The target was an antibiotic biosynthesis monooxygenase from Zymomonas, with this sequence: MPNKKEYKTVVAVIHALPQYDDEVEKGLSDLAIQVRAEPGNVTFMPYRNVSESHSYIVYEIYQNETAFLQHVNAHYTRAFNKMLETAAKGGKSQVLEVSDIL

The site lay mostly on helices, taking in Q34, A37 and much of the stretch from E65 to A79, along with K92 on a loop. The binder was an antibody Fv, which started as: VH: EVQLVQSGAEVKKPGASVKVSCKASGYTFDDYFVHWVRQAPGQGLEWIGGIAAEYRSAIYRRKFQGRVTMTADTSTSTVYMELSSLRSEDTAVYYCARLDVLDEDYWGQGTLVTVSS VL: DVQVTQSPSSLSASVGDRVTITCRSSQSSNPSIPIGVFSWYLHKPGKAPQLLIYEISKRASGVPDRFSGSGSGTDFTLTISSLQPEDFATYYCMQDYGGMFTFGQGTKVEIK

The predicted pose of the binder on its target:
Amino acid sequence: MPNKKEYKTVVAVIHALPQYDDEVEKGLSDLAIQVRAEPGNVTFMPYRNVSESHSYIVYEIYQNETAFLQHVNAHYTRAFNKMLETAAKGGKSQVLEVSDIL
Amino acid sequence: EVQLVQSGAEVKKPGASVKVSCKASGYTFDDYFVHWVRQAPGQGLEWIGGIAAEYRSAIYRRKFQGRVTMTADTSTSTVYMELSSLRSEDTAVYYCARLDVLDEDYWGQGTLVTVSS
Amino acid sequence: DVQVTQSPSSLSASVGDRVTITCRSSQSSNPSIPIGVFSWYLHKPGKAPQLLIYEISKRASGVPDRFSGSGSGTDFTLTISSLQPEDFATYYCMQDYGGMFTFGQGTKVEIK
Repeated sequence: MPNKKEYKTVVAVIHALPQYDDEVEKGLSDLAIQVRAEPGNVTFMPYRNVSESHSYIVYEIYQNETAFLQHVNAHYTRAFNKMLETAAKGGKSQVLEVSDIL
Repeated sequence: EVQLVQSGAEVKKPGASVKVSCKASGYTFDDYFVHWVRQAPGQGLEWIGGIAAEYRSAIYRRKFQGRVTMTADTSTSTVYMELSSLRSEDTAVYYCARLDVLDEDYWGQGTLVTVSS
Repeated sequence: DVQVTQSPSSLSASVGDRVTITCRSSQSSNPSIPIGVFSWYLHKPGKAPQLLIYEISKRASGVPDRFSGSGSGTDFTLTISSLQPEDFATYYCMQDYGGMFTFGQGTKVEIK
């Protein structure tokens, strides 16, 4: 097991435009399949925010910074982010790096 | 219009370091990686690594790990590649490139680095 | 590290010939969980590389339909169906495997 102190943990928030909601949800489902196949991905869990329409939250853990950067540079990640330029408020996801409090 | 403009040619001695700059314009600098690719005389293209300006972090081909450092300055939209412990085999044209648009790439003009005693 | 072997190193051909260039990767592109794709580039001296094919078989904008890409698993090909005078150049494949890029060694296509 990798050293837990080195994990790169991020939370991504996506606010889909209403007319693109289905496309964003489908895109996240497809992306999850590919991201979970990455050797450096520990977790990739997309959620619909039940309190806010067209809002998505993605919980992601990578083994280290390098693994996260490889994910960001992967062709399927770049394709998903390109789609967000049209389909999301602000044209991209909002990414927060987080650390565990335990 | 997307443009990548590189610093000028360099001549170095073995053992020195070289730092090549690449100034980006025409797009949101933080949204894309900038990659570095080189071509030695008579040789093919070789990917060195790429930097994400947003995260100020880079990925490197294993061959270059430990000798290359990529940095970004978001205030000037400029990336830098520094290669240390130069050898004659590092003589090459070095390109910066934005390779993360699906059906379009953008390349700098290339920077010749010559390593000779 | 992914290894990509391109063949042939060079070839001589005439205008109108069909040309096939191959790349083999040490890492397969699994159709069920595809984290790797291939691109093909054309490179002429004094110019930046030009993207021809992305995502294995998709032609980049403005690329003539005589260029086609195919392949799966570890084996990938670029085909030029009828070579034109402007096609004499060096060709490279590049594998994008989960965000790590690897170029093939290149194939120089020369006039016969």

Binder residues carry the prefix H: or L: for the heavy or light chain, and target residues carry none. Numbering runs sequentially along each chain, not by an antibody scheme. All structures and binding effects here were inferred by computation, not observed. Each step was compared with the parent sequence, the best design up to that point.

The first step, H:S57G in CDR-H2, was predicted to be advantageous. The serine had hydrogen-bonded to E65 and rested against both E65 and L69, whereas the glycine only grazed L69. Lost contacts do not explain a gain, though glycine may have let the loop adopt a more comfortable backbone shape. The substitution entered the parent sequence.

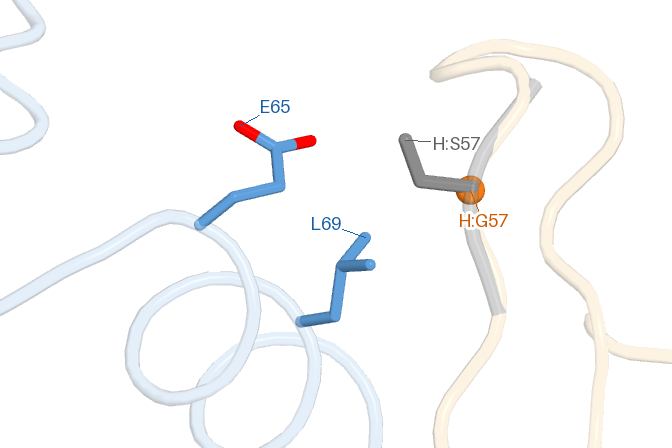
H:S57G beside E65 and L69, with the old side chain in gray, the new one in orange and target residues in blue. These views use one predicted model apiece and draw its polar contacts as dashes; the discussion ignores those that don't recur across predictions.

Next came H:D31W in CDR-H1, which was predicted to be neutral. The aspartate's salt bridge to K92 gave way to a large ring lying against E85, G91 and K92. Meanwhile H:E54 formed a salt bridge with K92, H:I59 lost contact with Q70, and L:I35 lost A37. Gains and losses plausibly cancelled, and the aspartate stayed.

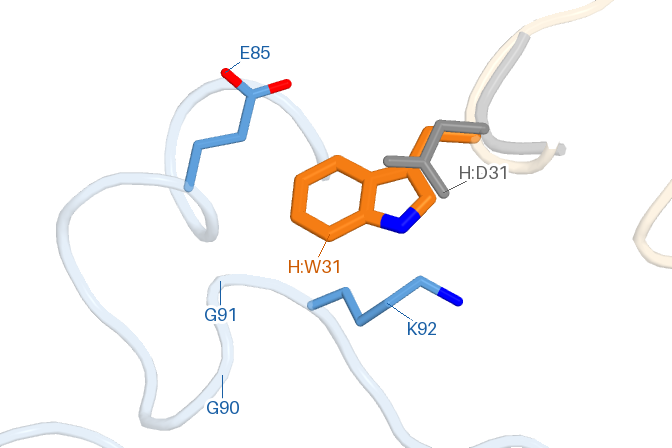
H:D31W with target residues E85, G90, G91 and K92.

With H:F33H, in the same loop, predicted affinity fell sharply. Phenylalanine had sat against L69, V72 and N73. Histidine kept V72 and N73 and added a hydrogen bond to N73, but no longer reached L69. H:Y55 also lost L69, and L:I35 lost A37. The smaller, more polar ring probably covered this hydrophobic patch poorly, and it was dropped.

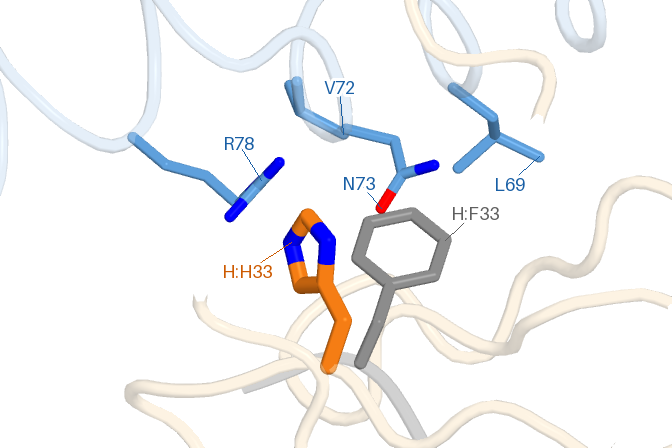
H:F33H with L69, V72, N73 and R78.

At the same position, H:F33Y was disfavored by the calculation, though less severely. Tyrosine also held V72 and N73, but replaced the nonpolar contact with L69 by a hydrogen bond to that residue's backbone. Both replacements thus traded packing for a hydrogen bond, which suggests that this spot preferred a wholly nonpolar ring. A polar group must shed water to be buried, and a new bond does not always repay that cost. Phenylalanine remained.

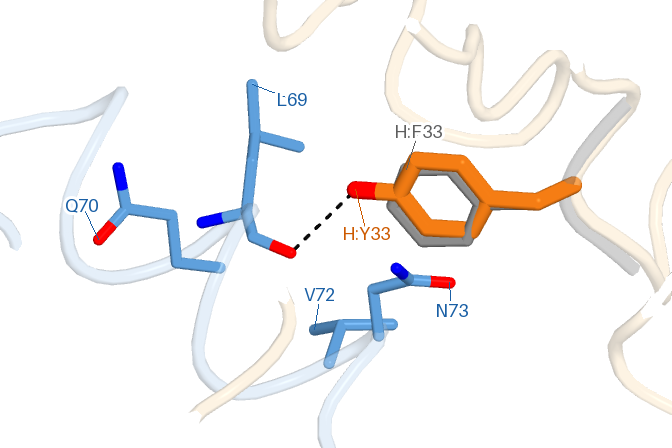
H:F33Y with L69, Q70, V72 and N73.

The following step combined L:I35L in CDR-L1 with L:F101M in CDR-L3, and came out behind in the prediction. Leucine kept the isoleucine's contacts with A37 and Y76 but lost Q34. Methionine merely brushed N73 and R78, where phenylalanine had pressed against N73. Either loosening could have been responsible, and neither substitution was kept.

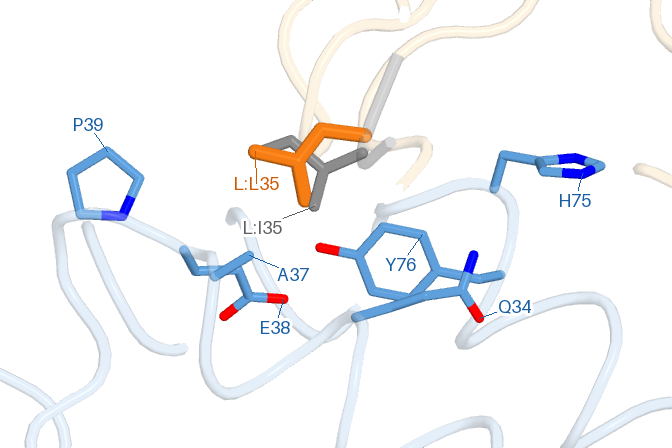
L:I35L with Q34, A37, E38, P39, H75 and Y76.

L:I35M on its own was predicted to be tolerated, with no clear gain. Methionine stayed against A37 and picked up E38 while giving up Q34 and Y76. A flexible hydrophobic chain apparently found an equivalent resting place, and the parent sequence was unchanged.

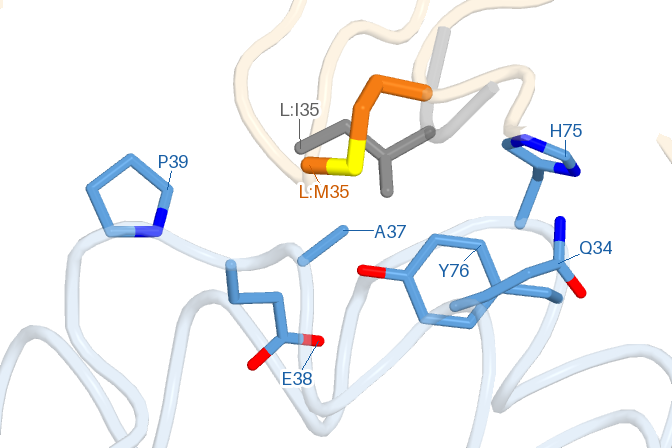
L:I35M near Q34, A37, E38 and Y76.

L:F101Y came out level in the prediction. The ring's nonpolar contact with N73 became a hydrogen bond, and H:I59 lost its own contact with N73. An asparagine amide is a natural partner for a hydroxyl, but the bond seemed only to make up for the lost packing. The tyrosine was not adopted.

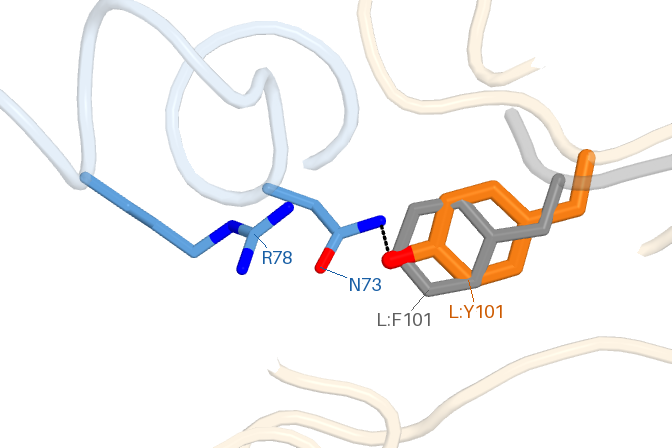
L:F101Y with N73 and R78.

Also in CDR-L3, L:G98D was predicted to be beneficial. Glycine had only skimmed Q70, H71, A74 and Y76. Aspartate hydrogen-bonded to Q70 through both backbone and side chain and leaned on P39, while H:Y55 gained contact with V95. The carboxylate sat near the similarly charged E38, but the bonds to Q70 probably outweighed that repulsion. This substitution was carried forward.

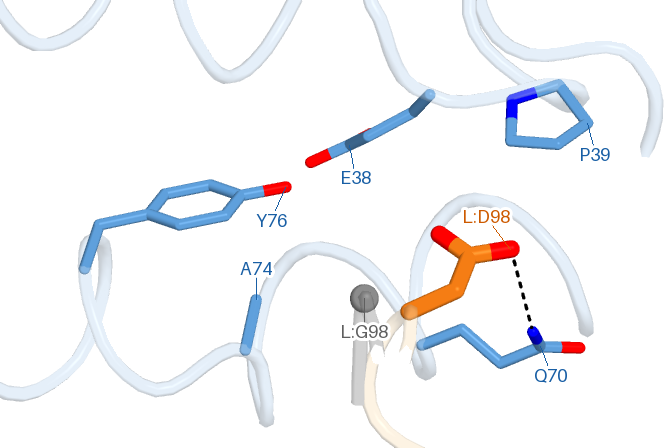
L:G98D with E38, P39, Q70, A74 and Y76.

Back in CDR-L1, L:V37H left predicted affinity about where it was. Valine and histidine both lay against H75, and the larger, more polar side chain found no additional partner. The parent sequence kept its valine.

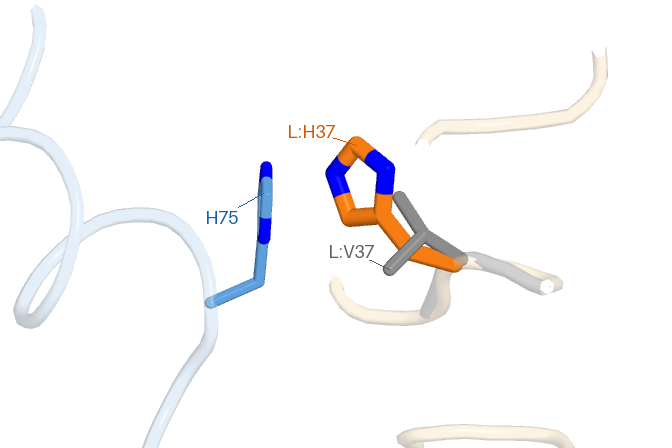
L:V37H beside the target's H75.

H:A52I in CDR-H2 and H:V101N in CDR-H3 were then made together, and predicted affinity rose. Alanine had lightly touched L69, and isoleucine extended that light touch to V72. At H:101, both valine and asparagine only grazed R78, and elsewhere H:Y55 lost contact with L69. Better filling beside the hydrophobic patch was a possibility, but the contacts gave no clear explanation, and neither substitution could be credited alone. Both joined the parent sequence.

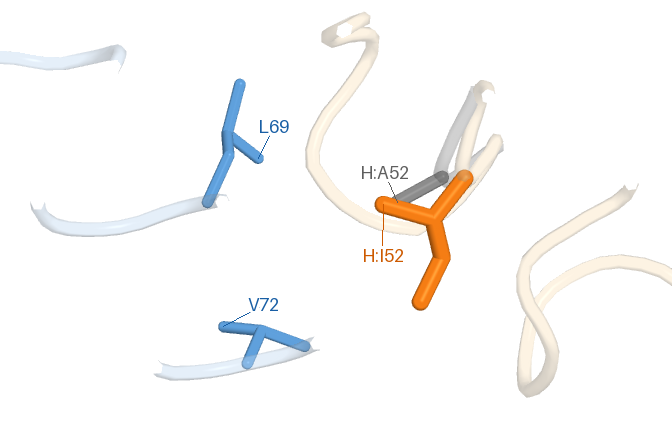
H:A52I with L69 and V72.

L:G36N, in CDR-L1, was predicted to be neutral. Glycine had been in marginal contact with H75, and asparagine made no lasting contact with the target. Its neighbours shifted, with L:P34 settling against A37 as L:I35 let go of A37 and Y76. The loop seemed able to rearrange at little cost, and glycine was retained.

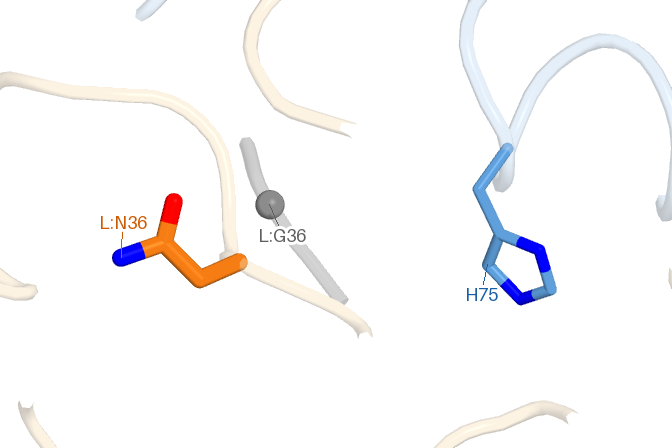
L:G36N with the target's H75.

Pairing L:I35L with L:M100E in CDR-L3 was neither favored nor disfavored by the calculation. Leucine added E38 to the isoleucine's contacts with A37 and Y76. Glutamate hydrogen-bonded to Q70, which methionine had simply lain against. Around them, H:I59 moved from N73 to Q70, L:D96 lost its hydrogen bond to the H75 backbone, and L:D98 was no longer close to E38. These exchanges may have balanced, and the pair was set aside.

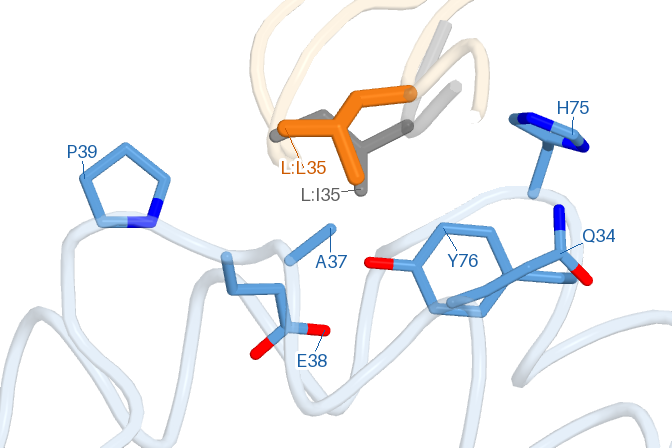
L:I35L near A37, E38, H75 and Y76.

L:I35S was predicted to be tolerated, coming out about even with the parent sequence. The small polar residue gave up A37 and Y76, instead lying against H75 and bonding to it through its own backbone. L:D98 again moved clear of E38. Hydrophobic bulk therefore appeared dispensable at L:35, although isoleucine stayed in place.

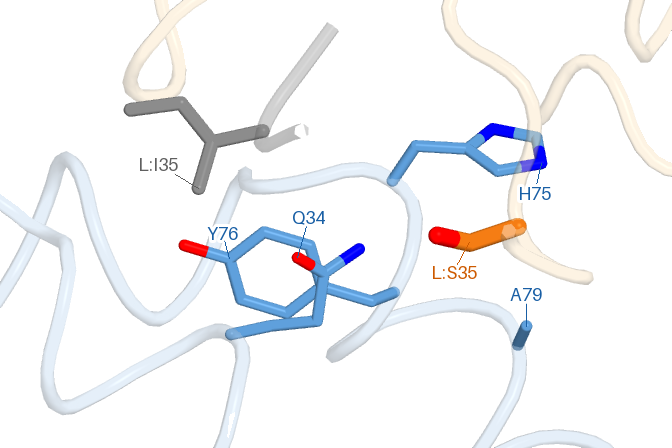
L:I35S with Q34, H75, Y76 and A79, the old binder laid onto the new pose.

L:F101P was predicted to be deleterious. In this parent sequence the phenylalanine only brushed N73 and R78, and proline still brushed N73, so direct contacts explained little. However, H:I59 lost N73, and L:D96 lost its bond to the H75 backbone. An aromatic ring here may have supported the surrounding loops, which would fit the tolerated tyrosine and the disfavored pair containing methionine. Proline, which also constrains the backbone, was not kept.

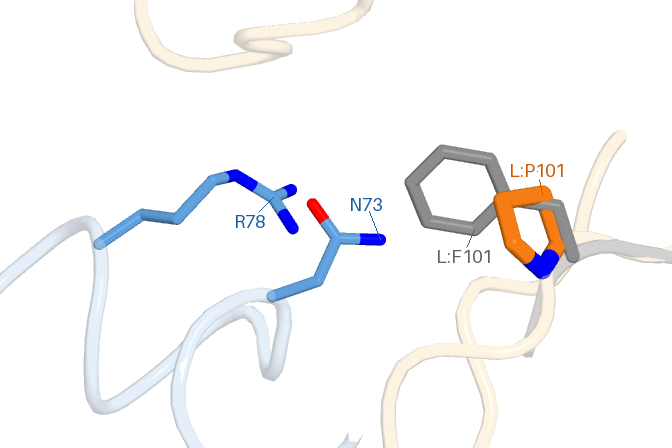
L:F101P with N73 and R78.

H:E54Q in CDR-H2, combined with L:I33Y in CDR-L1, left predicted affinity essentially unchanged. The glutamate had by then formed a salt bridge with K92 in the parent sequence, and uncharged glutamine found no stable partner. Tyrosine settled against the target's I33 and A37, where isoleucine had scarcely reached Q34. A loss on one chain may have offset a gain on the other, or both may have mattered little. Neither was carried forward.

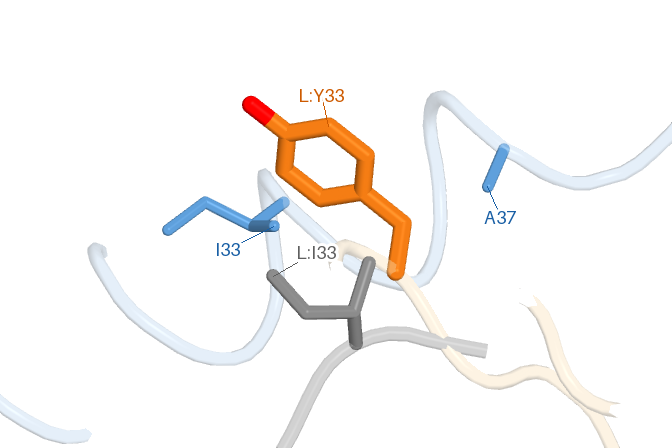
L:I33Y with the target's I33 and A37.

The best design overall carried H:A52I, H:S57G, H:V101N and L:G98D. It came out far ahead of the start in the prediction, with a confidently modelled interface, and its sequence was: VH: EVQLVQSGAEVKKPGASVKVSCKASGYTFDDYFVHWVRQAPGQGLEWIGGIIAEYRGAIYRRKFQGRVTMTADTSTSTVYMELSSLRSEDTAVYYCARLDNLDEDYWGQGTLVTVSS VL: DVQVTQSPSSLSASVGDRVTITCRSSQSSNPSIPIGVFSWYLHKPGKAPQLLIYEISKRASGVPDRFSGSGSGTDFTLTISSLQPEDFATYYCMQDYDGMFTFGQGTKVEIK

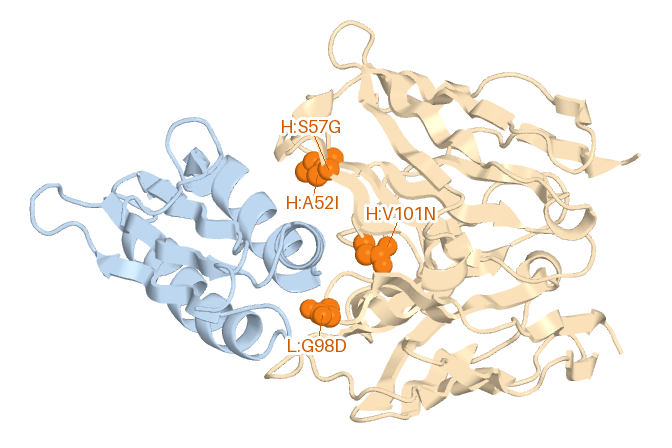
The final complex, with the target in pale blue, the binder in pale orange and the side chains that differ from the start as orange spheres.

What, then, did this target want from a binder? Most clearly, the predictions favored nonpolar cover over L69 and V72, with phenylalanine at H:33 accompanied by H:Y55 and H:I59. Around that patch they favored glycine at H:57, an aspartate at L:98 that could bond to Q70, and H:I52 and H:N101 as a pair. The modelled interface also had a polar network, in which H:H35 and L:G99 bonded to N73, L:D96 paired with R78, and H:D31 and H:E54 paired with K92. Of these, only the partners of K92 were varied, and each could be replaced without a net predicted cost when other contacts appeared.

The calculation was lenient about the side chains tried in CDR-L1, where L:35 accepted both methionine and serine. It disfavored a polar ring at H:33 and both variants that removed the aromatic ring at L:101. Above all, the predictions argued against giving up the phenylalanine's hydrophobic contact with L69 in exchange for a hydrogen bond.